Minibinder mutations against a DUF1232 domain-containing protein

The target was a bacterial DUF1232 domain-containing protein.

Target sequence: MATTPMTLFAGLCADLPPPALAELRTAVQAHYAELVAAQAKDELIAVDLAELLATHLDTLLASAHLFTADARADLVGAARYFISDKDTIPDLKPCTGLDDDVQVFNHVARALGRPDLVITE

Starting binder sequence: LTVTERYILMVERLMRKARDTILNSGSAGARRAARAKLAYLLEVHRQSMAKKERLEAERRRANQ

Computed backbone of the complex, before any changes:
């Protein structure tokens, strides 16, 4: 069975207590900073899109206390997907344009009742 | 702007930068590197434009 973005995402979903959610917010910002730094060597890294994803994820994580456990688990899955090193996962091509990250994020934004945050591909 | 459109604009900005180096740099090494980069960027741009057209066609079908 080939690994897909949605399969990887599903495996990352888990509810987290408030301290772990705070750590996840920090990790999202750190990953964005890594992508910005990496752009010096790979100008094709889409840092503007990475900023949008990181900002939307951080906004939702800041409100995580307002969500059900299932909704928080989905949000955690999307955030973990964004920060994951997908190059080490068999059967996934490197995500150079963040297309898979957008697909996963949009799925979660819709599931959270936030179609206003959906990023048009 | 869509994700694909934002990416295309970024690639186009990089292409303009490479063309400027080709035309204006006094360094032969810089001009050679910029020509190679521009050739690569032209292929990335072609692929991104094709992706944009595919996505736009998909959206038209979904809205019918």
């Amino acid at each position: 069975m080939a690994t897909t973005p949605m399969t990887l995402f599903a495996g990352l979903c888990a509810d987290l207590p408030p301290p772990a959610l705070a750590e996840l917010r920090t990790a999202v910002q750190a990953h964005y900073a890594e992508l910005v730094a990496a752009q010096a060597k790979d100008e094709l890294i889409a840092v503007d899109l990475a900023e949008l994803l990181a900002t939307h994820l951080d906004t939702l994580l800041a409100s995580a206390h307002l969500f059900t456990a299932d909704a928080r688990a989905d949000l955690v899955g999307a955030a973990r997907y964004f920060i994951s090193d997908k190059d080490t996962i068999p059967d996934l091509k490197p995500c150079t344009g963040l297309d898979d990250d957008v697909q996963v994020f949009n799925h979660v934004a819709r599931a959270l009742g936030r179609p206003d945050l959906v990023i048009t591909e | 702007l869509t994700v694909t459109e934002r990416y295309i604009l970024m690639v186009e900005r990089l292409m303009r930068k490479a063309r400027d180096t080709i035309l204006n740099s006094g360094s032969a090494g810089a001009r050679r590197a910029a020509r190679a980069k521009l050739a690569y960027l032209l292929e990335v741009h072609r692929q991104s434009m094709a992706k944009k057209e595919r996505l736009e066609a998909e959206r038209r079908r979904a809205n019918q």

Binding was never measured, and every structure and outcome described here is a computational prediction.

Mutant 1. Y40R, in the binder's second helix, gave a predicted gain in affinity over the starting design. The tyrosine had rested against target L44, whereas the arginine only grazed it. Meanwhile binder Y7, on the first helix, picked up a hydrogen bond to the backbone of target L44 and a contact with target A46. The benefit may therefore have been indirect: replacing a rigid ring with a flexible side chain could have let this target loop settle more closely against the first helix. Y40R was kept, and this mutant became the reference, the design on which further mutations were made and against which they were judged.

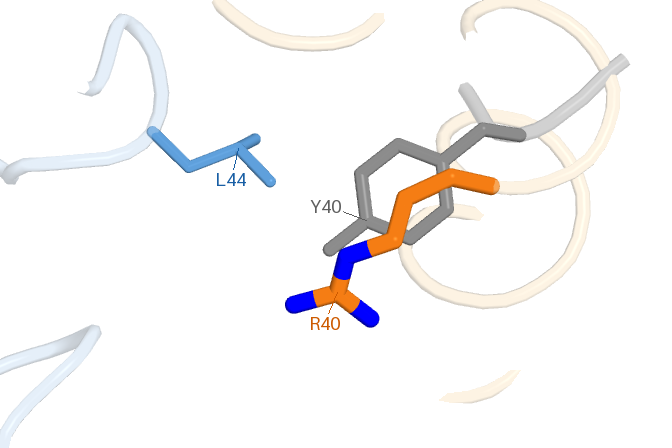
Y40R beside target L44, with the old side chain in gray, the new one in orange and the target residue in blue. These views use one predicted model apiece and draw its polar contacts as dashes; the description keeps to bonds found in a majority of the models.

Mutant 2. V11I, in the first helix, made a poorer predicted binder than the reference. Valine and isoleucine both made only marginal contact with target L44, so the added carbon bought no useful packing at that position. Binder M10 did come into contact with target I45, but this brought no net benefit. The contacts offered no clear explanation for the loss, and V11 was retained.

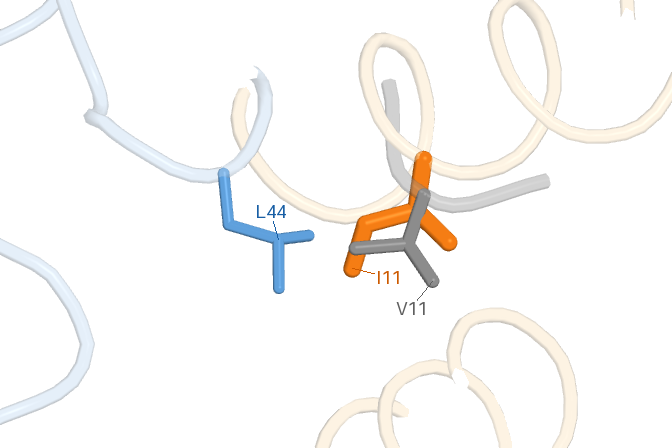
V11I on the binder, shown with target L44.

Mutant 3. V3M, at the start of the first helix, left predicted affinity essentially unchanged. The valine had lain against target L49 and E121. The longer methionine kept L49, gave up E121 and reached D48 and L52 in a target helix, while binder Y7 added a contact with target T96. The main-chain hydrogen bond between binder position 3 and target T120 survived, as a bond that uses no side-chain atoms often can. One set of packing contacts appeared to have been traded for another of similar value, and the reference kept V3.

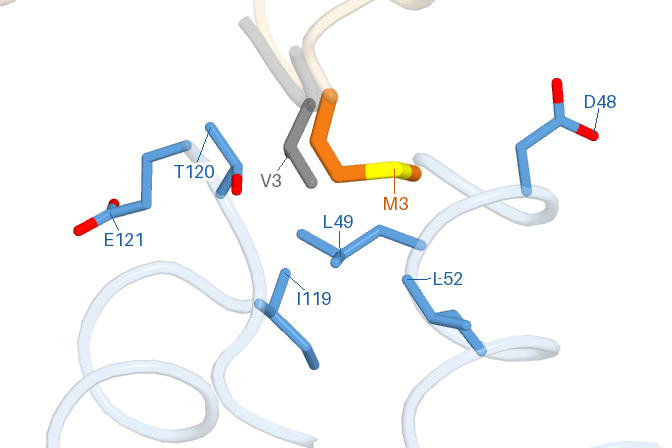
V3M with target D48, L49, L52, I119, T120 and E121.

Mutant 4. L1Q+R6H was expected to enhance affinity. Binder position 1, in the loop ahead of the first helix, had no lasting contact with the target as either leucine or glutamine. R6, within that helix, had none either, but the histidine replacing it sat against target D48 and formed a hydrogen bond to it. Histidine is shorter and less flexible than arginine, which may have helped hold a hydrogen-bond donor at a suitable distance from the aspartate. That made R6H the likelier contributor, although neither mutation was tested alone. Both joined Y40R in the new reference.

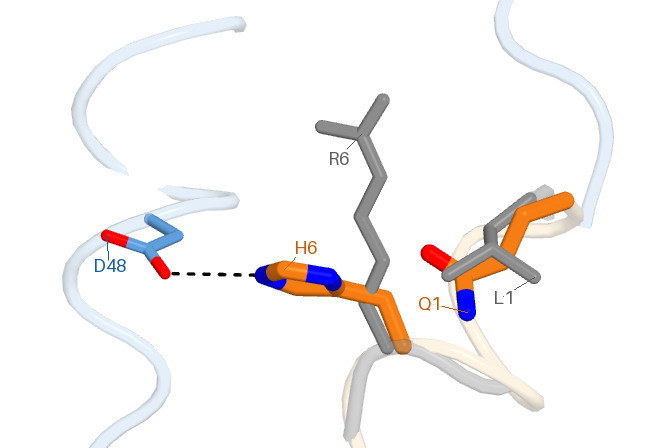
The L1Q+R6H mutant in close-up, with target D48.

Mutant 5. S48W, in the second helix, brought a large predicted loss. Binder S48 had made no consistent contact with the target, and with tryptophan there the binder could no longer be placed on the target with confidence. The bulky indole may have needed more room than the site allowed, though no reliable structure was available to confirm a clash. A residue without contacts does not necessarily mark a cavity that can be filled. The mutation was dropped.

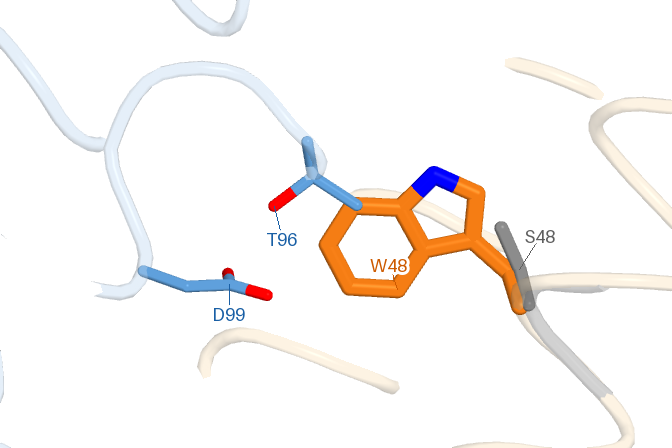
S48W superimposed on the reference pose, with target T96 and D99.

Mutant 6. K17R+L55Y was a far poorer predicted binder. In the reference, binder K17 on the first helix formed a salt bridge with target E43, and binder L55 on the second helix leaned against target E121. The mutant's placement was too uncertain for new contacts to be read. Arginine preserves the positive charge but changes its reach and geometry, while tyrosine puts a larger aromatic group where leucine had fitted. Either change, or the two together, could have been responsible, and neither was kept.

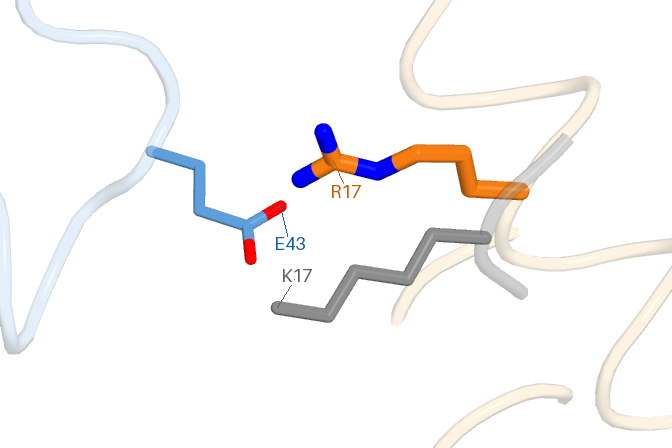
K17R next to target E43.

Mutant 7. L14Q, in the first helix, was expected to reduce affinity. The leucine had packed against target E43, whereas the glutamine only brushed target Q39, and the binder shifted on the target. Binder V3 gained contacts with target D99 and V102, and binder H6 now packed against target L49 instead of D48. Binder T4 lost both of its hydrogen bonds to target E121. A glutamate has a nonpolar stem as well as a charged tip, and leucine packing there may have helped keep the whole helix in register. The new contacts did not compensate for what was lost, so L14 stayed.

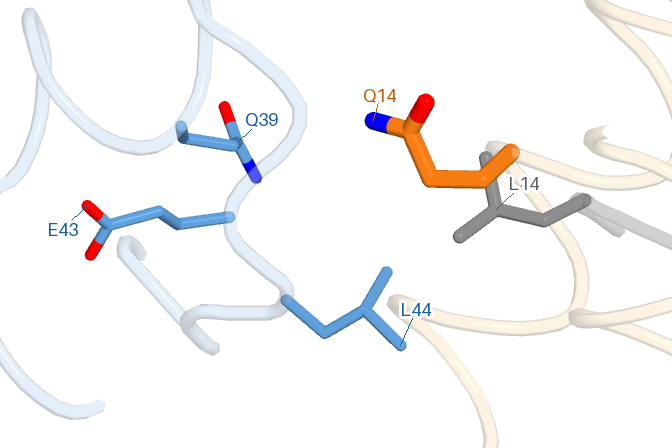
L14Q with target Q39, E43 and L44.

Mutant 8. With K37F, in the second helix, predicted affinity fell sharply. Binder K37 had formed a salt bridge with target E43, the same glutamate that binder K17 reached from the other helix. Phenylalanine has no charge to offer a carboxylate, and the model found no dependable arrangement for the mutant complex. Loss of the charge pair was a plausible cause, possibly compounded by the bulk of the ring. The reference was unchanged.

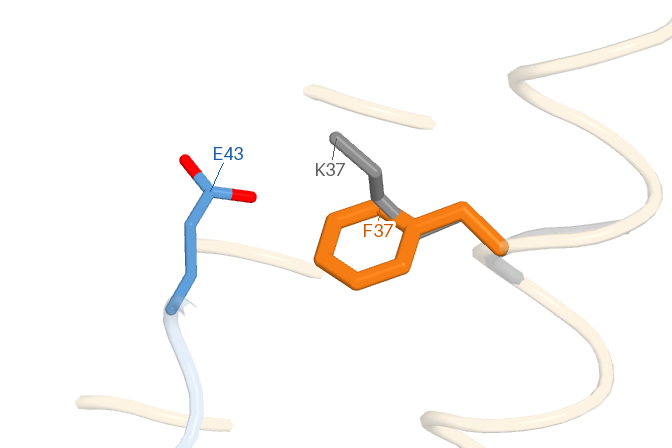
K37F overlaid on the reference pose, beside target E43.

Mutant 9. V44I, in the second helix, produced a large predicted loss. Binder position 44 packed against target L44 both before and after the mutation, but binder Y7 lost its hydrogen bond to the backbone of that leucine. The extra carbon may have nudged the target loop enough to spoil the bond's geometry. This was the hydrogen bond that had appeared with the predicted gain in mutant 1, so both results pointed to its importance. Binder V44 was retained.

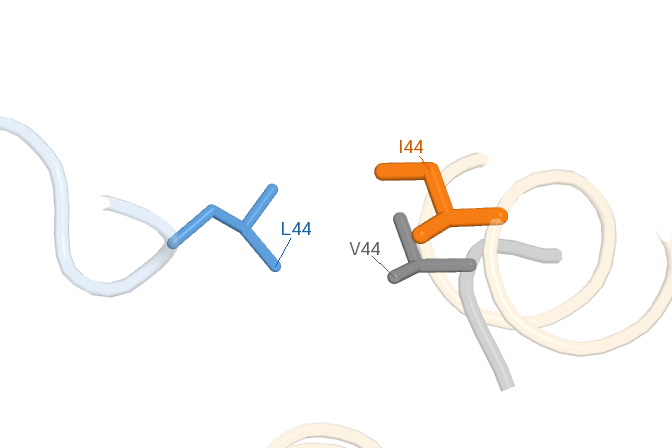
The binder mutation V44I, with target L44.

Mutant 10. T4S+L14V, both in the first helix, was expected to reduce affinity greatly. Binder T4 had held the backbone of target E121 through both its main chain and its side chain, and binder L14 had lain against target E43. No trustworthy pose emerged for the mutant. Serine keeps the hydroxyl of threonine but lacks its methyl group, while valine is shorter than leucine and less favorable in a helix. Mutant 7 had already suggested that position 14 was sensitive, but the share of each mutation could not be separated here. Both were discarded.

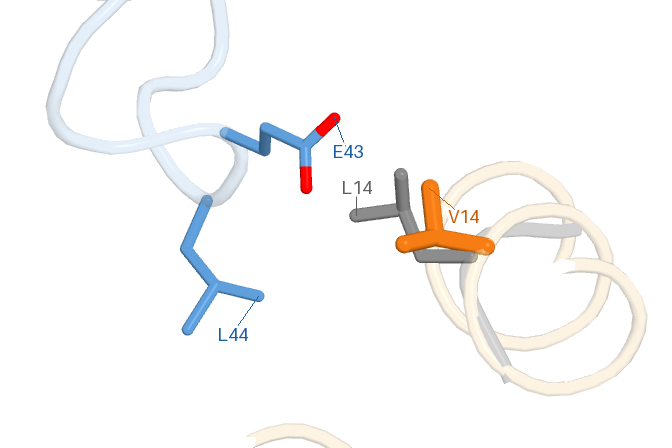
L14V placed on the reference pose, with target E43 and L44.

Mutant 11. T4V on its own made a much poorer predicted binder. The main-chain hydrogen bond to target E121 remained, but the one from the threonine side chain to the E121 backbone disappeared. Valine has nearly the shape of threonine, with a methyl group in place of the hydroxyl, so this was a fairly clean test of that polar group. The hydroxyl appeared to be important for securing the target's C-terminal residue, and T4 was kept.

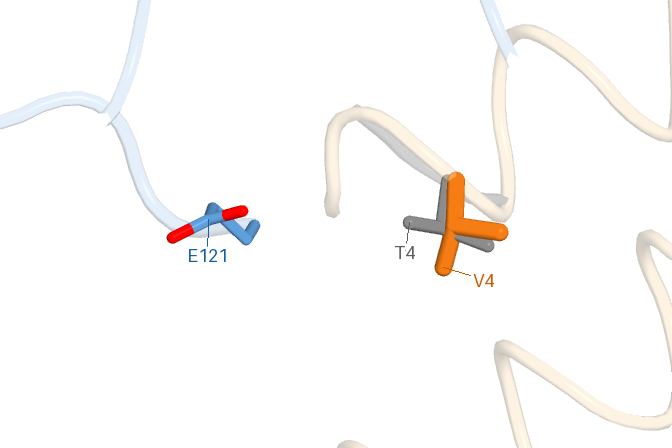
T4V alongside target E121.

Mutant 12. L14F+K51N led to a steep predicted loss. Binder L14, on the first helix, had packed against target E43, and binder K51, on the second, had formed a salt bridge with target D99. The mutant could not be positioned reliably. Phenylalanine may have been too large for the leucine's place beside the target loop, and the shorter, neutral asparagine could not reproduce the charge pair. Because the mutations came together, neither could be singled out, and the reference stood.

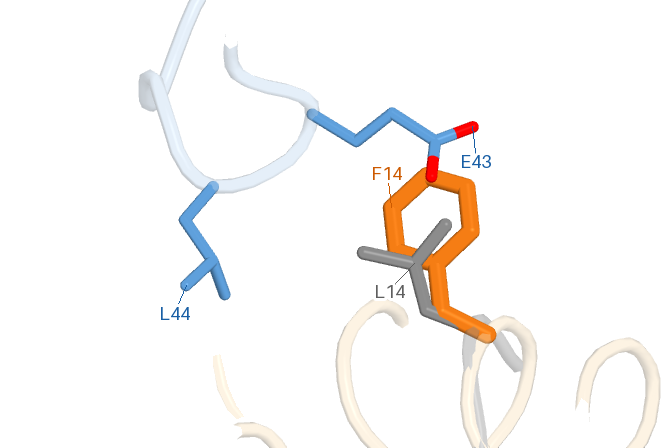
L14F superimposed on the reference pose, with target E43 and L44.

Mutant 13. K37V was expected to reduce affinity severely. As in mutant 8, the lysine that had paired with target E43 was removed and the model gave no convincing bound arrangement. A small nonpolar residue had now fared as badly as a large one at this second-helix position, which made the missing positive charge a better shared explanation than crowding. K37 remained in the reference.

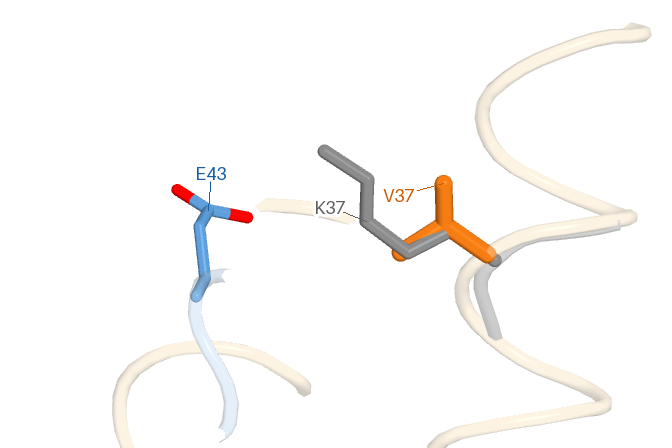
K37V mapped onto the reference pose, near target E43.

Mutant 14. Y7N, in the first helix, caused a large predicted loss. The tyrosine had packed against target L44 and A46 and made a hydrogen bond to the L44 backbone. With asparagine, the binder's position on the target became uncertain. Asparagine can also form hydrogen bonds, but it probably lacked both the reach to meet that backbone and the broad ring needed to cover the nonpolar residues of the loop. The mutation was not carried forward.

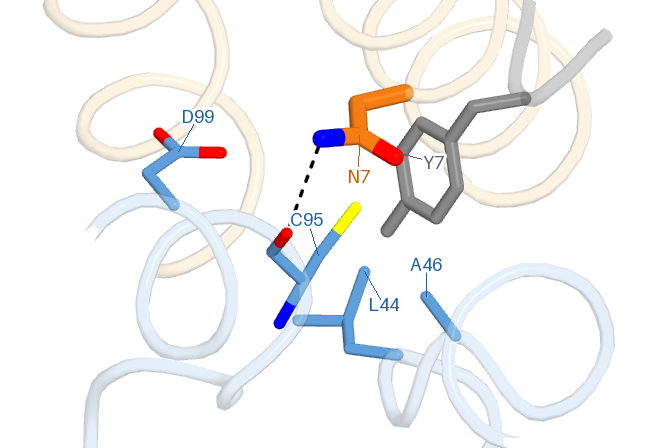
Y7N with target L44, A46, C95 and D99.

Mutant 15. Y7N+R59V was also a far poorer predicted binder than the reference. Binder R59, late in the second helix, had only skimmed target T120 and E121, whereas binder Y7 had been closely engaged with target L44 and A46. Again the modelled complex was too doubtful to interpret. Since Y7N alone had been enough for a loss of this size, the result showed only that R59V did not rescue it. Neither mutation was adopted.

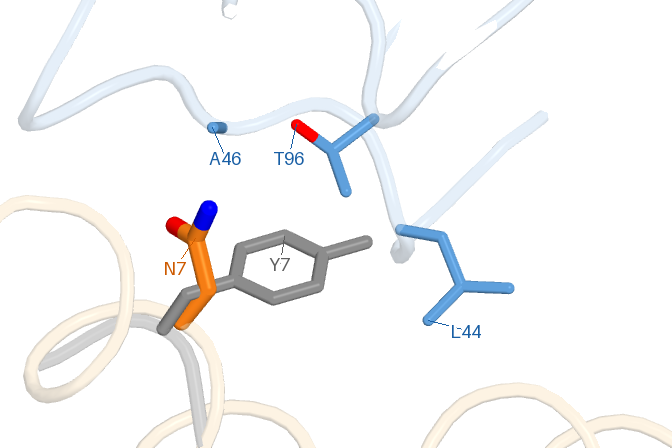
Y7N overlaid on the reference pose, with target L44, A46 and T96.

Mutant 16. L41A, in the second helix, made a better predicted binder. The leucine had packed directly against target L44, and the alanine hardly reached it. In exchange, binder V11 and L14 on the first helix both closed in on target L44. Trimming the side chain may have allowed the target leucine to sit more snugly against the first helix. This resembled mutant 1, where a second-helix contact with the same leucine loosened and first-helix contacts improved. L41A was added to the reference.

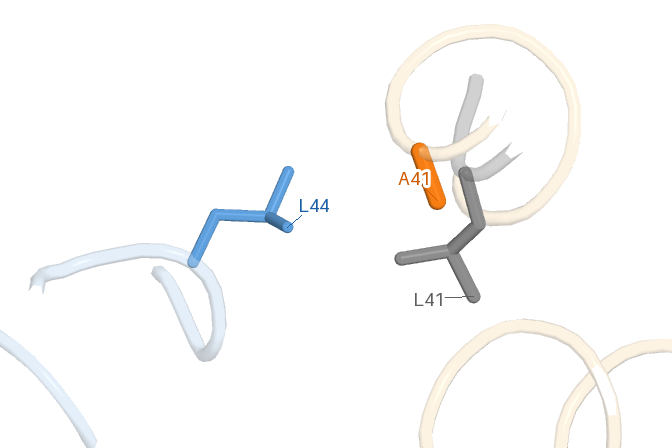
L41A on the binder, beside target L44.

Mutant 17. A33D, in the second helix, had no appreciable effect on predicted affinity. Neither the alanine nor the aspartate made a persistent contact with the target, so the new negative charge probably lay too far from the interface to matter. The reference kept A33.

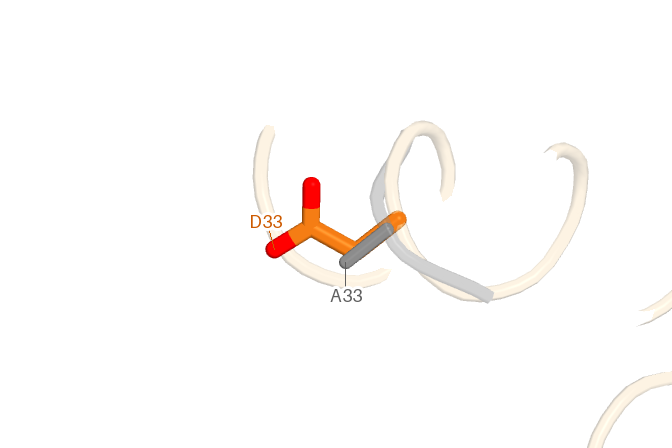
A33D on the binder, with no target residue near enough to be drawn.

The best design overall was mutant 16, which carried L1Q+R6H+Y40R+L41A. It was a far better predicted binder than the starting design, and its interface was modelled with confidence.

Final binder sequence: QTVTEHYILMVERLMRKARDTILNSGSAGARRAARAKLARALEVHRQSMAKKERLEAERRRANQ

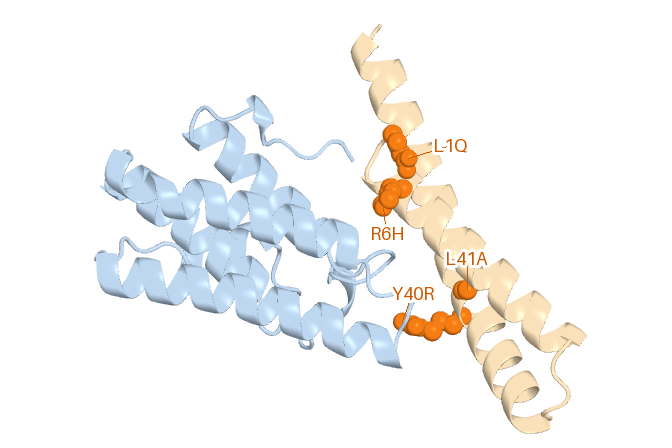
The whole final complex, with the target in pale blue, the binder in pale orange and the side chains that differ from the start as orange spheres.

Taken together, the predictions favored a binder that surrounded target L44 without crowding it. In the final model, binder M10, V11, L14, R40 and V44 all packed against this leucine, while binder Y7 bonded to its backbone and covered target A46. The preferred binder residues were tyrosine at 7, leucine at 14, valine rather than isoleucine at 11 and 44, and the small alanine at 41.

Around that nonpolar center, the predictions favored positive charges facing the target's acidic residues. Binder K17 and K37 paired with target E43, and in the final model binder R40 paired with target D42 and binder K51 with target D99 and E121. The evidence was strongest for K37, since K17 and K51 were changed only alongside other residues. Near the binder's N-terminus, T2, V3 and T4 held the target's last residues, with the hydroxyl at position 4 appearing especially valuable and position 3 accepting either valine or methionine. Binder H6 added a hydrogen bond to target D48, and binder L55 rested against target E121.

The binder changes that the predictions disfavored were nonpolar replacements for T4 or K37, polar amides in place of Y7 or L14, and added bulk at positions 11, 44 or 48.